# Mutating a helical minibinder against a MarR family regulator

A proline at the start of a helix marks this binding site, its nonpolar ring set among arginine and lysine side chains. It belongs to a MarR family transcriptional regulator from Planctomycetota, and the sequence used may represent just one domain of that protein. The starting design was a 93-residue minibinder.

Target sequence: MSRRFFELVLAVRRKCQGNEERIQRELGLSPAEFNALIVLGEGAEITGCQFAERMALSLSRAGRVLGKLVADGYVRARPSDKDRRTTLASLTPKGRRARQRIFEHMEACEARICGGLDAERLAQVRNALELLETAL

Starting binder sequence: MPPSPAERRLLRRLRRILRRYRRLLERVARRGGRAALREFLALWYDFYDDSEEVLNAVEDPAVFELAMDAYEEADDYIVYLYRRYFRRARRRR

A model of the two together, with the target as the first chain:
Amino acid sequence: MSRRFFELVLAVRRKCQGNEERIQRELGLSPAEFNALIVLGEGAEITGCQFAERMALSLSRAGRVLGKLVADGYVRARPSDKDRRTTLASLTPKGRRARQRIFEHMEACEARICGGLDAERLAQVRNALELLETAL
Amino acid sequence: MPPSPAERRLLRRLRRILRRYRRLLERVARRGGRAALREFLALWYDFYDDSEEVLNAVEDPAVFELAMDAYEEADDYIVYLYRRYFRRARRRR
Repeated sequence: MSRRFFELVLAVRRKCQGNEERIQRELGLSPAEFNALIVLGEGAEITGCQFAERMALSLSRAGRVLGKLVADGYVRARPSDKDRRTTLASLTPKGRRARQRIFEHMEACEARICGGLDAERLAQVRNALELLETAL
Repeated sequence: MPPSPAERRLLRRLRRILRRYRRLLERVARRGGRAALREFLALWYDFYDDSEEVLNAVEDPAVFELAMDAYEEADDYIVYLYRRYFRRARRRR
């Protein structure tokens, strides 16, 4: 008998969270550093407000996280020329290297999963996940 | 494979940048205080810009990894300086 839809969603979530925690431990990253390295991207500077939105944190809490990332050498920050009260943030070379390692670990995990599935089943899983993301 | 002459020049330039900023940041950190902190953070930002310029010019992946190792060692020292001279002790309750 198949599990209820929401039970499957929660089970997948728990496995993803466990995998993220493992990667964090292997790379010596706090949960905040891990999430920030994913959301900051490798591109242009973003505002502290945009960072807060991407992290799903209050402005106050995001500011503390950003300050720690700067102190640890993962992020560079400066005041905006247009508005000195606005902080502009981006990854340092150390931050980009750490972000790359996160994605390498994720890709290795994905390869392990995909190696156990044929192309048709993998496509079905991808399509199902895309439908779920849209519905949520 | 040994680095090309151009890549050796880039590595030497990077090492000079790393040593220069190490000395500057250490001197500023030892002064302490709010003004020194502001100067320290500005110099740390410049360190990122100058280092990144050289790192982005390296094309050989093996040479890039050597350059990144040296860069990160220098940045780890700057993190240490920041923590030693500008992090406050845990607050009293």

All structures and binding outcomes described here came from computation, and none was measured in an experiment.

In the starting model, binder helix 2 lay against the target's strand residues R76, A77 and R78 and reached the proline, P93. Binder helix 3 also covered that proline and ran past the target's K94 and R97 to its A71 and D72. Each round made a mutation in the current lead, meaning the best design up to that point, and compared the variant with it.

## Round 1: V79A

The V79A mutation made predicted binding much weaker. In binder helix 3, V79 had packed against the target's D72, and the alanine variant could not be placed reliably on the target. Alanine lacks valine's methyl branches and may have been too short to fill the space. The starting design remained the current lead.

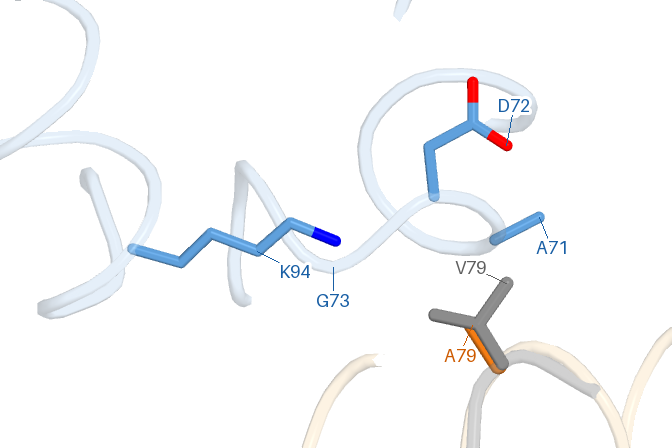
V79A overlaid on the earlier design's pose near target A71, D72, G73 and K94, with the old side chain gray, the new one orange and target residues blue. Each close-up shows one of several predicted models, with close polar atoms joined by dashes; the description keeps to bonds found in a majority of the models.

## Round 2: R83V

Computed binding went down sharply with R83V, which was discarded. R83, further along binder helix 3, had formed a salt bridge with target D72 while lying near the like charge of target K68. The variant had no dependable bound structure. Valine would remove the repulsion, but losing a polar partner for the aspartate probably mattered more.

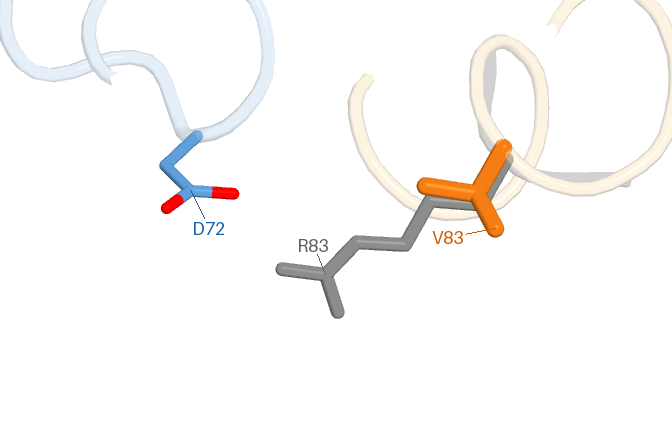
R83V beside target D72, with the variant superimposed on the earlier design's pose.

## Round 3: W44L

W44L was predicted to be strongly deleterious and was not kept. The tryptophan in binder helix 2 had rested on target A71, whereas the leucine variant's position on the target was uncertain. Leucine is also hydrophobic, but it may not replace the reach and broad face of an indole ring.

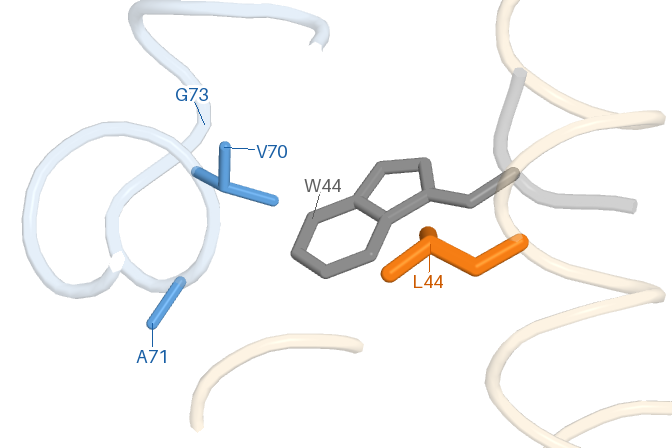
W44L shown with target V70, A71 and G73.

## Round 4: E52Q

With E52Q, predicted binding was far weaker, so the glutamate stayed. From binder helix 2, E52 had formed salt bridges with target R76 and R96 and packed against P93. No trustworthy complex emerged for the variant. Because glutamine has nearly the same shape, the missing negative charge was the likely cause.

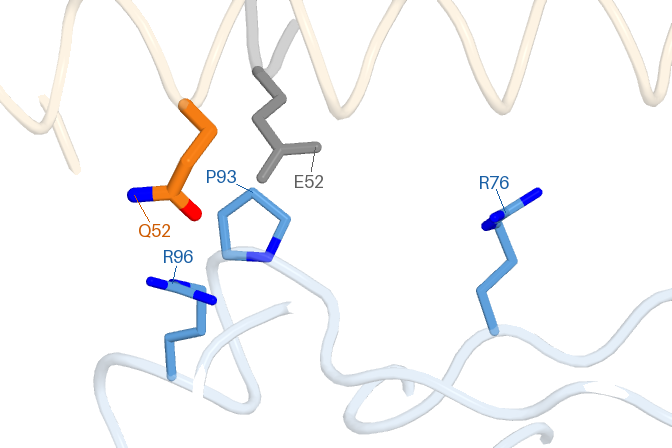
E52Q among target R76, P93 and R96.

## Round 5: E52R

Reversing that charge with E52R also sent computed binding steeply down, and the mutation was dropped. The binding geometry was again unresolved. In the original arrangement, an arginine here would face target R76 and R96, exchanging attraction for repulsion. Both substitutions pointed to a need for an acid at binder position 52.

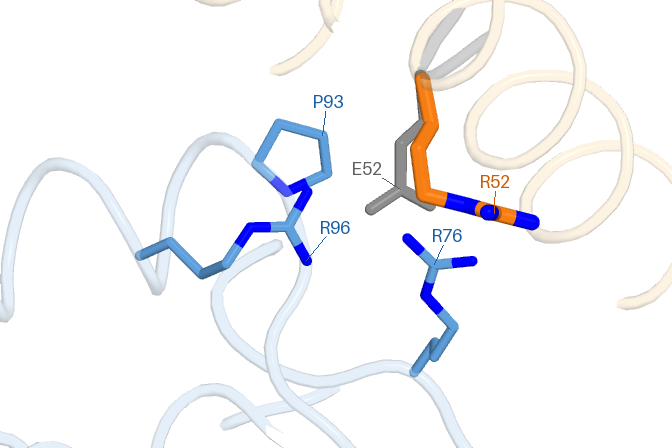
E52R laid onto the earlier design's pose, with target R76, P93 and R96.

## Round 6: Y71W

The Y71W mutation greatly weakened predicted binding and was set aside. Y71 of binder helix 3 had packed against target P93 and K94, but the tryptophan variant found no convincing placement. Aromatic rings often sit well against proline, so the difficulty may have been the indole's greater width.

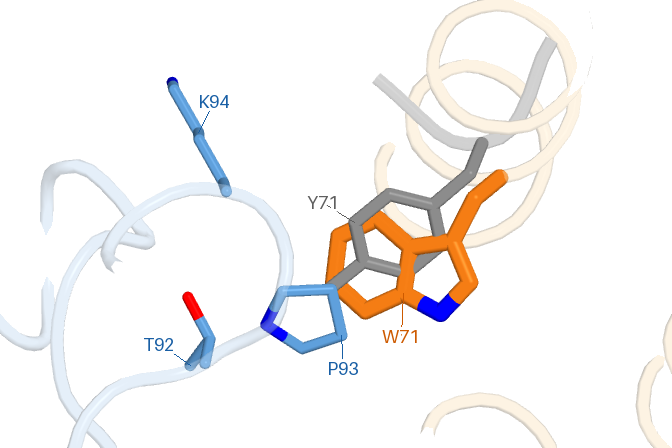
Y71W next to target T92, P93 and K94.

## Round 7: R83K

Predicted binding was stronger with R83K. Like the arginine before it, binder K83 formed a salt bridge with target D72, but the close approach to target K68 was gone. Lysine's shorter side chain and more compact charged group plausibly preserved the attraction while easing the repulsion. The R83K design became the current lead.

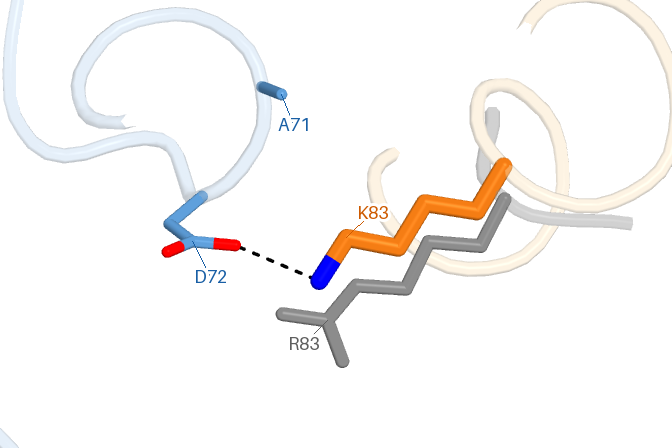
R83K shown with target A71 and D72.

## Round 8: L55M

L55M lowered computed binding by a wide margin and was not carried forward. L55 in binder helix 2 had packed on target P93, and the methionine variant yielded no reliable complex. A flexible, unbranched chain may have fitted the proline ring less snugly than leucine's branched tip.

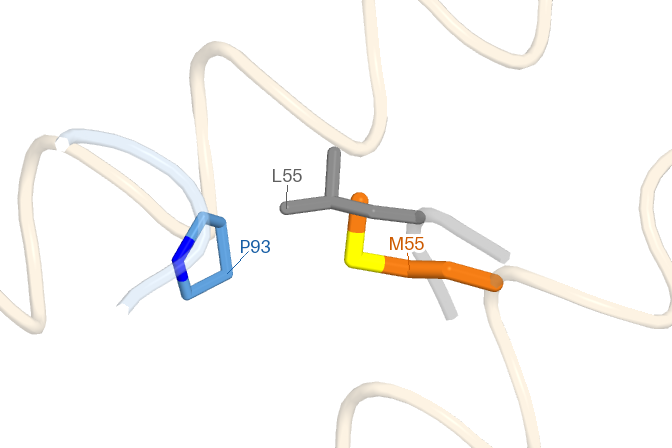
L55M beside target P93.

## Round 9: D76Q

The D76Q mutation was predicted to be highly deleterious, leaving the current lead unchanged. Binder D76, in helix 3, had formed a salt bridge with target K94. The variant's bound orientation was uncertain. Glutamine is both neutral and longer, so the loss of charge, the added length or both could have been responsible.

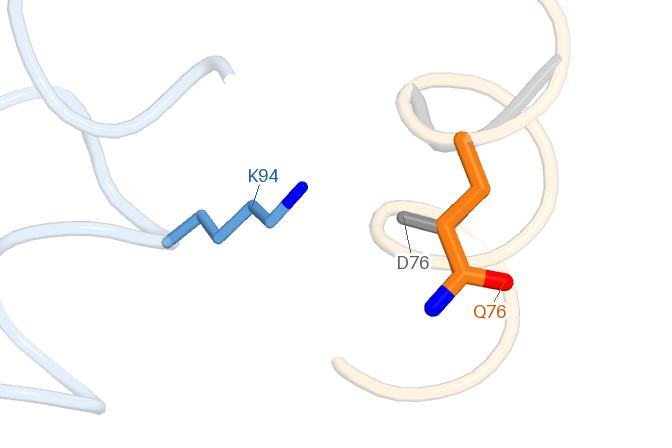
D76Q near target K94, with the variant overlaid on the earlier design's pose.

## Round 10: Y48W

Computed binding fell markedly with Y48W, and it was rejected. In binder helix 2, the tryptophan packed against target R76 and T92 just as the tyrosine had. Nearby, however, binder Y45 lost its hydrogen bond to target E45 and its packing on target A77. The larger ring may have kept its own contacts by pushing its neighbor out of position.

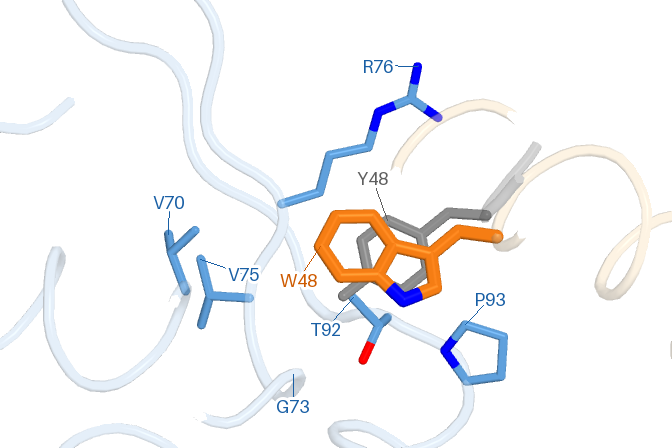
Y48W with target V70, G73, V75, R76, T92 and P93.

## Round 11: D75W

Predicted binding was much weaker after D75W, so the aspartate was retained. In the current lead, D75 of binder helix 3 only grazed target D72, G73 and K94, although it had paired with that lysine in the starting model. The variant could not be positioned with confidence. Such light contacts hardly explained the size of the loss, but tryptophan may have crowded the gap while removing a useful charge.

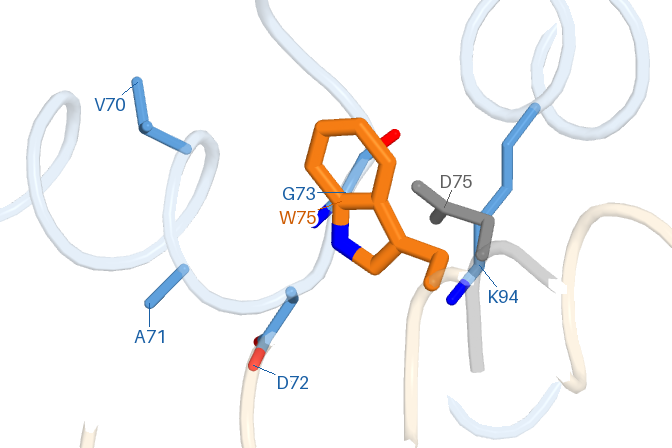
D75W shown with target V70, A71, D72, G73 and K94.

## Round 12: K83H

K83H was predicted to be roughly neutral. The binder's salt bridge to target D72 became a hydrogen bond from histidine. Elsewhere, binder W44 lost its packing on target A71, and binder Y45 its hydrogen bond to target E45, without an evident overall cost. A polar partner for the aspartate thus seemed sufficient, even without a full charge. The current lead kept K83.

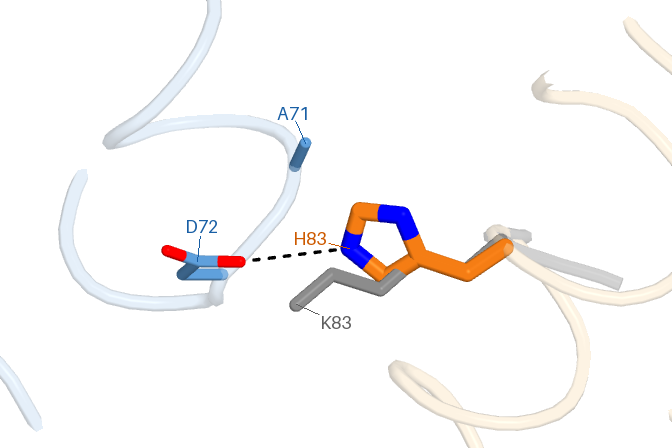
K83H beside target A71 and D72.

## Round 13: D69G

Computed binding went down with D69G, though less steeply than in the earlier losses. D69 in binder helix 3 had formed a salt bridge with target R97, whereas glycine made no lasting contact. Binder E72 also stopped packing against that arginine. Other binder acids near R97 may have cushioned the loss, while glycine may have loosened the helix. The mutation was not kept.

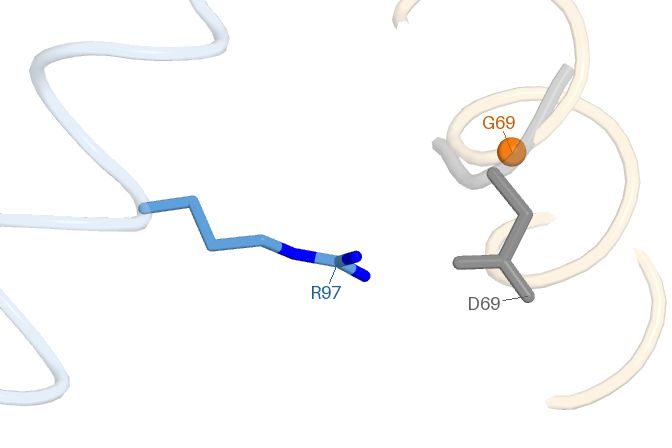
D69G near target R97.

## Round 14: V79N

The V79N mutation was predicted to be severely deleterious and was discarded. Binder V79 had packed on target D72, and the asparagine variant had no well-defined bound arrangement. Together with the alanine result, this suggested that the position needed valine's nonpolar bulk, even though its partner was a charged residue.

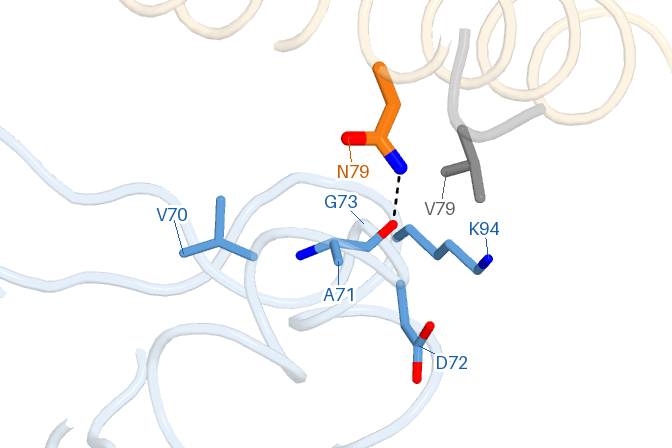
V79N with target V70, A71, D72, G73 and K94.

## Round 15: K83M

With K83M, predicted binding became far weaker, and lysine stayed in place. Methionine resembles lysine in shape but cannot form its salt bridge with target D72, and no credible complex was obtained. Arginine, lysine and histidine had all served at binder position 83, while valine and methionine had not. The ability to donate a hydrogen bond appeared to separate the two groups.

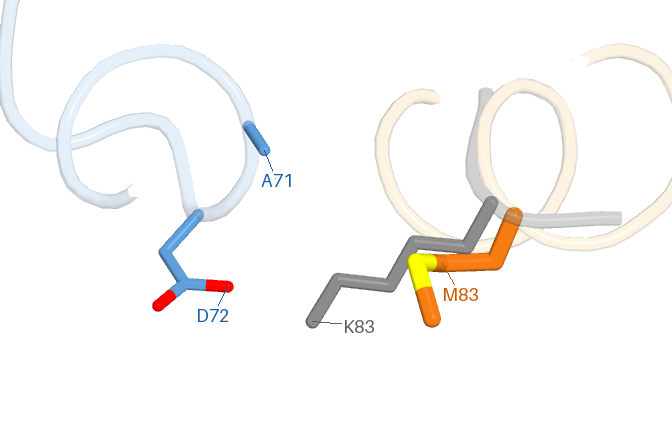
K83M superimposed on the earlier design's pose, next to target A71 and D72.

## Round 16: L55F

L55F brought a large drop in computed binding and was not adopted. The phenylalanine still packed on target P93, as leucine had, but binder E52 lost its own packing against that proline. The ring may have disturbed the fit around it. As with methionine, hydrophobic character seemed insufficient without leucine's shape.

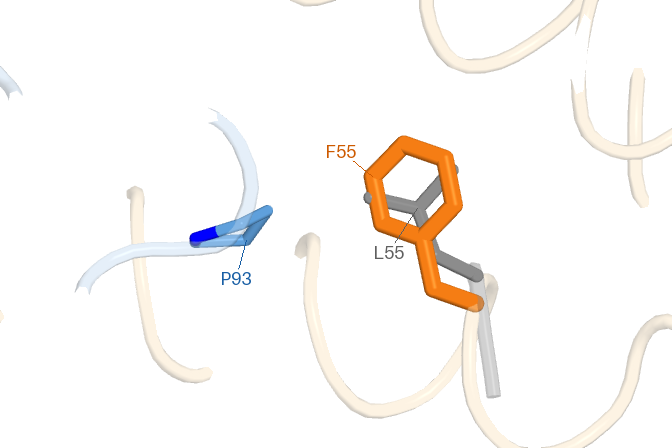
L55F against target P93.

## Round 17: Y45W

Y45W left predicted binding much weaker, so the current lead was unchanged. Y45 in binder helix 2 had hydrogen-bonded to target E45 and packed along target R76, A77 and R78. The variant's placement was unreliable. Tryptophan lacks the hydroxyl and has a wider ring, so it probably could not reproduce both roles.

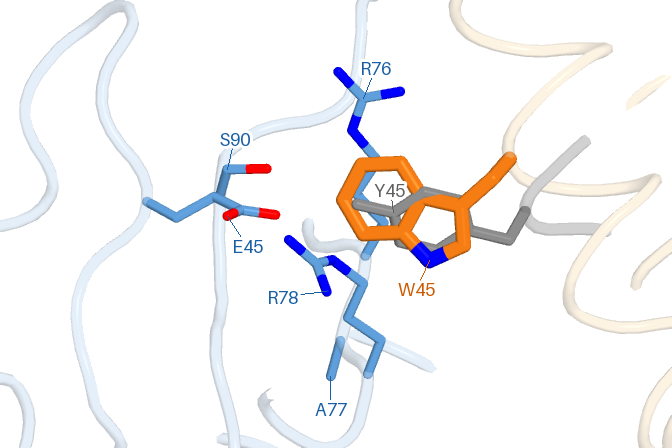
Y45W shown with target E45, R76, A77, R78 and S90.

## Round 18: Y48N

The Y48N mutation was predicted to be beneficial. Binder N48 retained the tyrosine's packing on target R76 and T92 and added contact with P93. Binder W44 gained packing on target G73, and binder Y71 gained a hydrogen bond to the backbone of target K94. Given the loss with tryptophan here, a smaller side chain plausibly let the surfaces settle closer together. Y48N was carried forward alongside R83K.

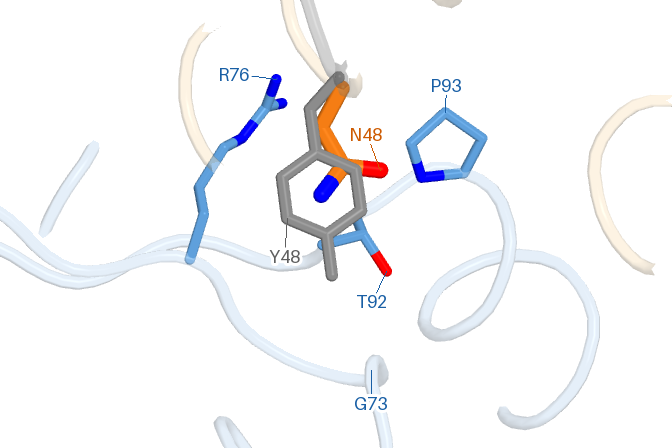
Y48N among target G73, R76, T92 and P93.

## The final design

The best design overall was Y48N/R83K. Its predicted binding was far stronger than that of the starting design, and its interface was modelled with confidence.

Final binder sequence: MPPSPAERRLLRRLRRILRRYRRLLERVARRGGRAALREFLALWYDFNDDSEEVLNAVEDPAVFELAMDAYEEADDYIVYLYKRYFRRARRRR

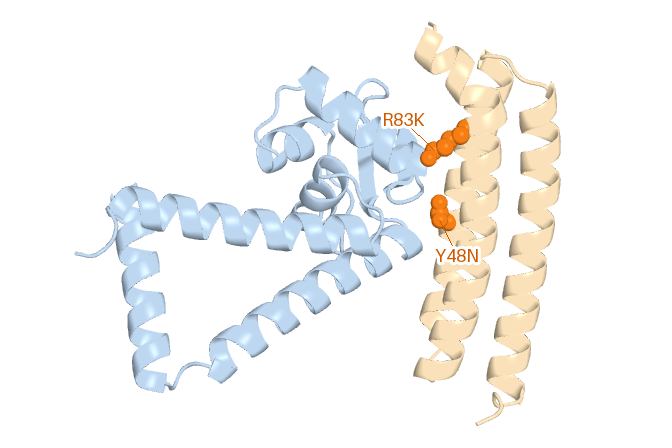
The whole final complex, with the target pale blue, the binder pale orange and the side chains that differ from the start as orange spheres.

## What the target wants from a binder

The predictions favored acids facing the target's basic residues. Binder E52 paired with target R76 and R96, binder D76 with target K94, and binder D69 with target R97. Binder D49, E65, E72 and D75 also formed salt bridges to this basic surface in the final model, although of these only D75 was mutated. At the target's acidic D72, the models preferred a hydrogen-bond donor at binder position 83, with lysine or histidine, and seemed to penalize a close approach to target K68.

For packing, the predictions favored specific shapes. Binder L55 and Y71 covered target P93, binder W44 lay on target A71 and G73, and binder V79 met target D72. Binder Y45 lay along the target strand and hydrogen-bonded to target E45 and R78. Binder M68 and Y82 added packing but went untested. At binder position 48, a small polar asparagine was preferred to either aromatic residue tried.

The predictions argued against removing the tested acids, making binder position 83 nonpolar, or trimming the side chains at binder positions 44 and 79. They also disfavored added bulk: every newly introduced tryptophan or phenylalanine sharply reduced computed binding, even when the ring itself kept its contacts with the target.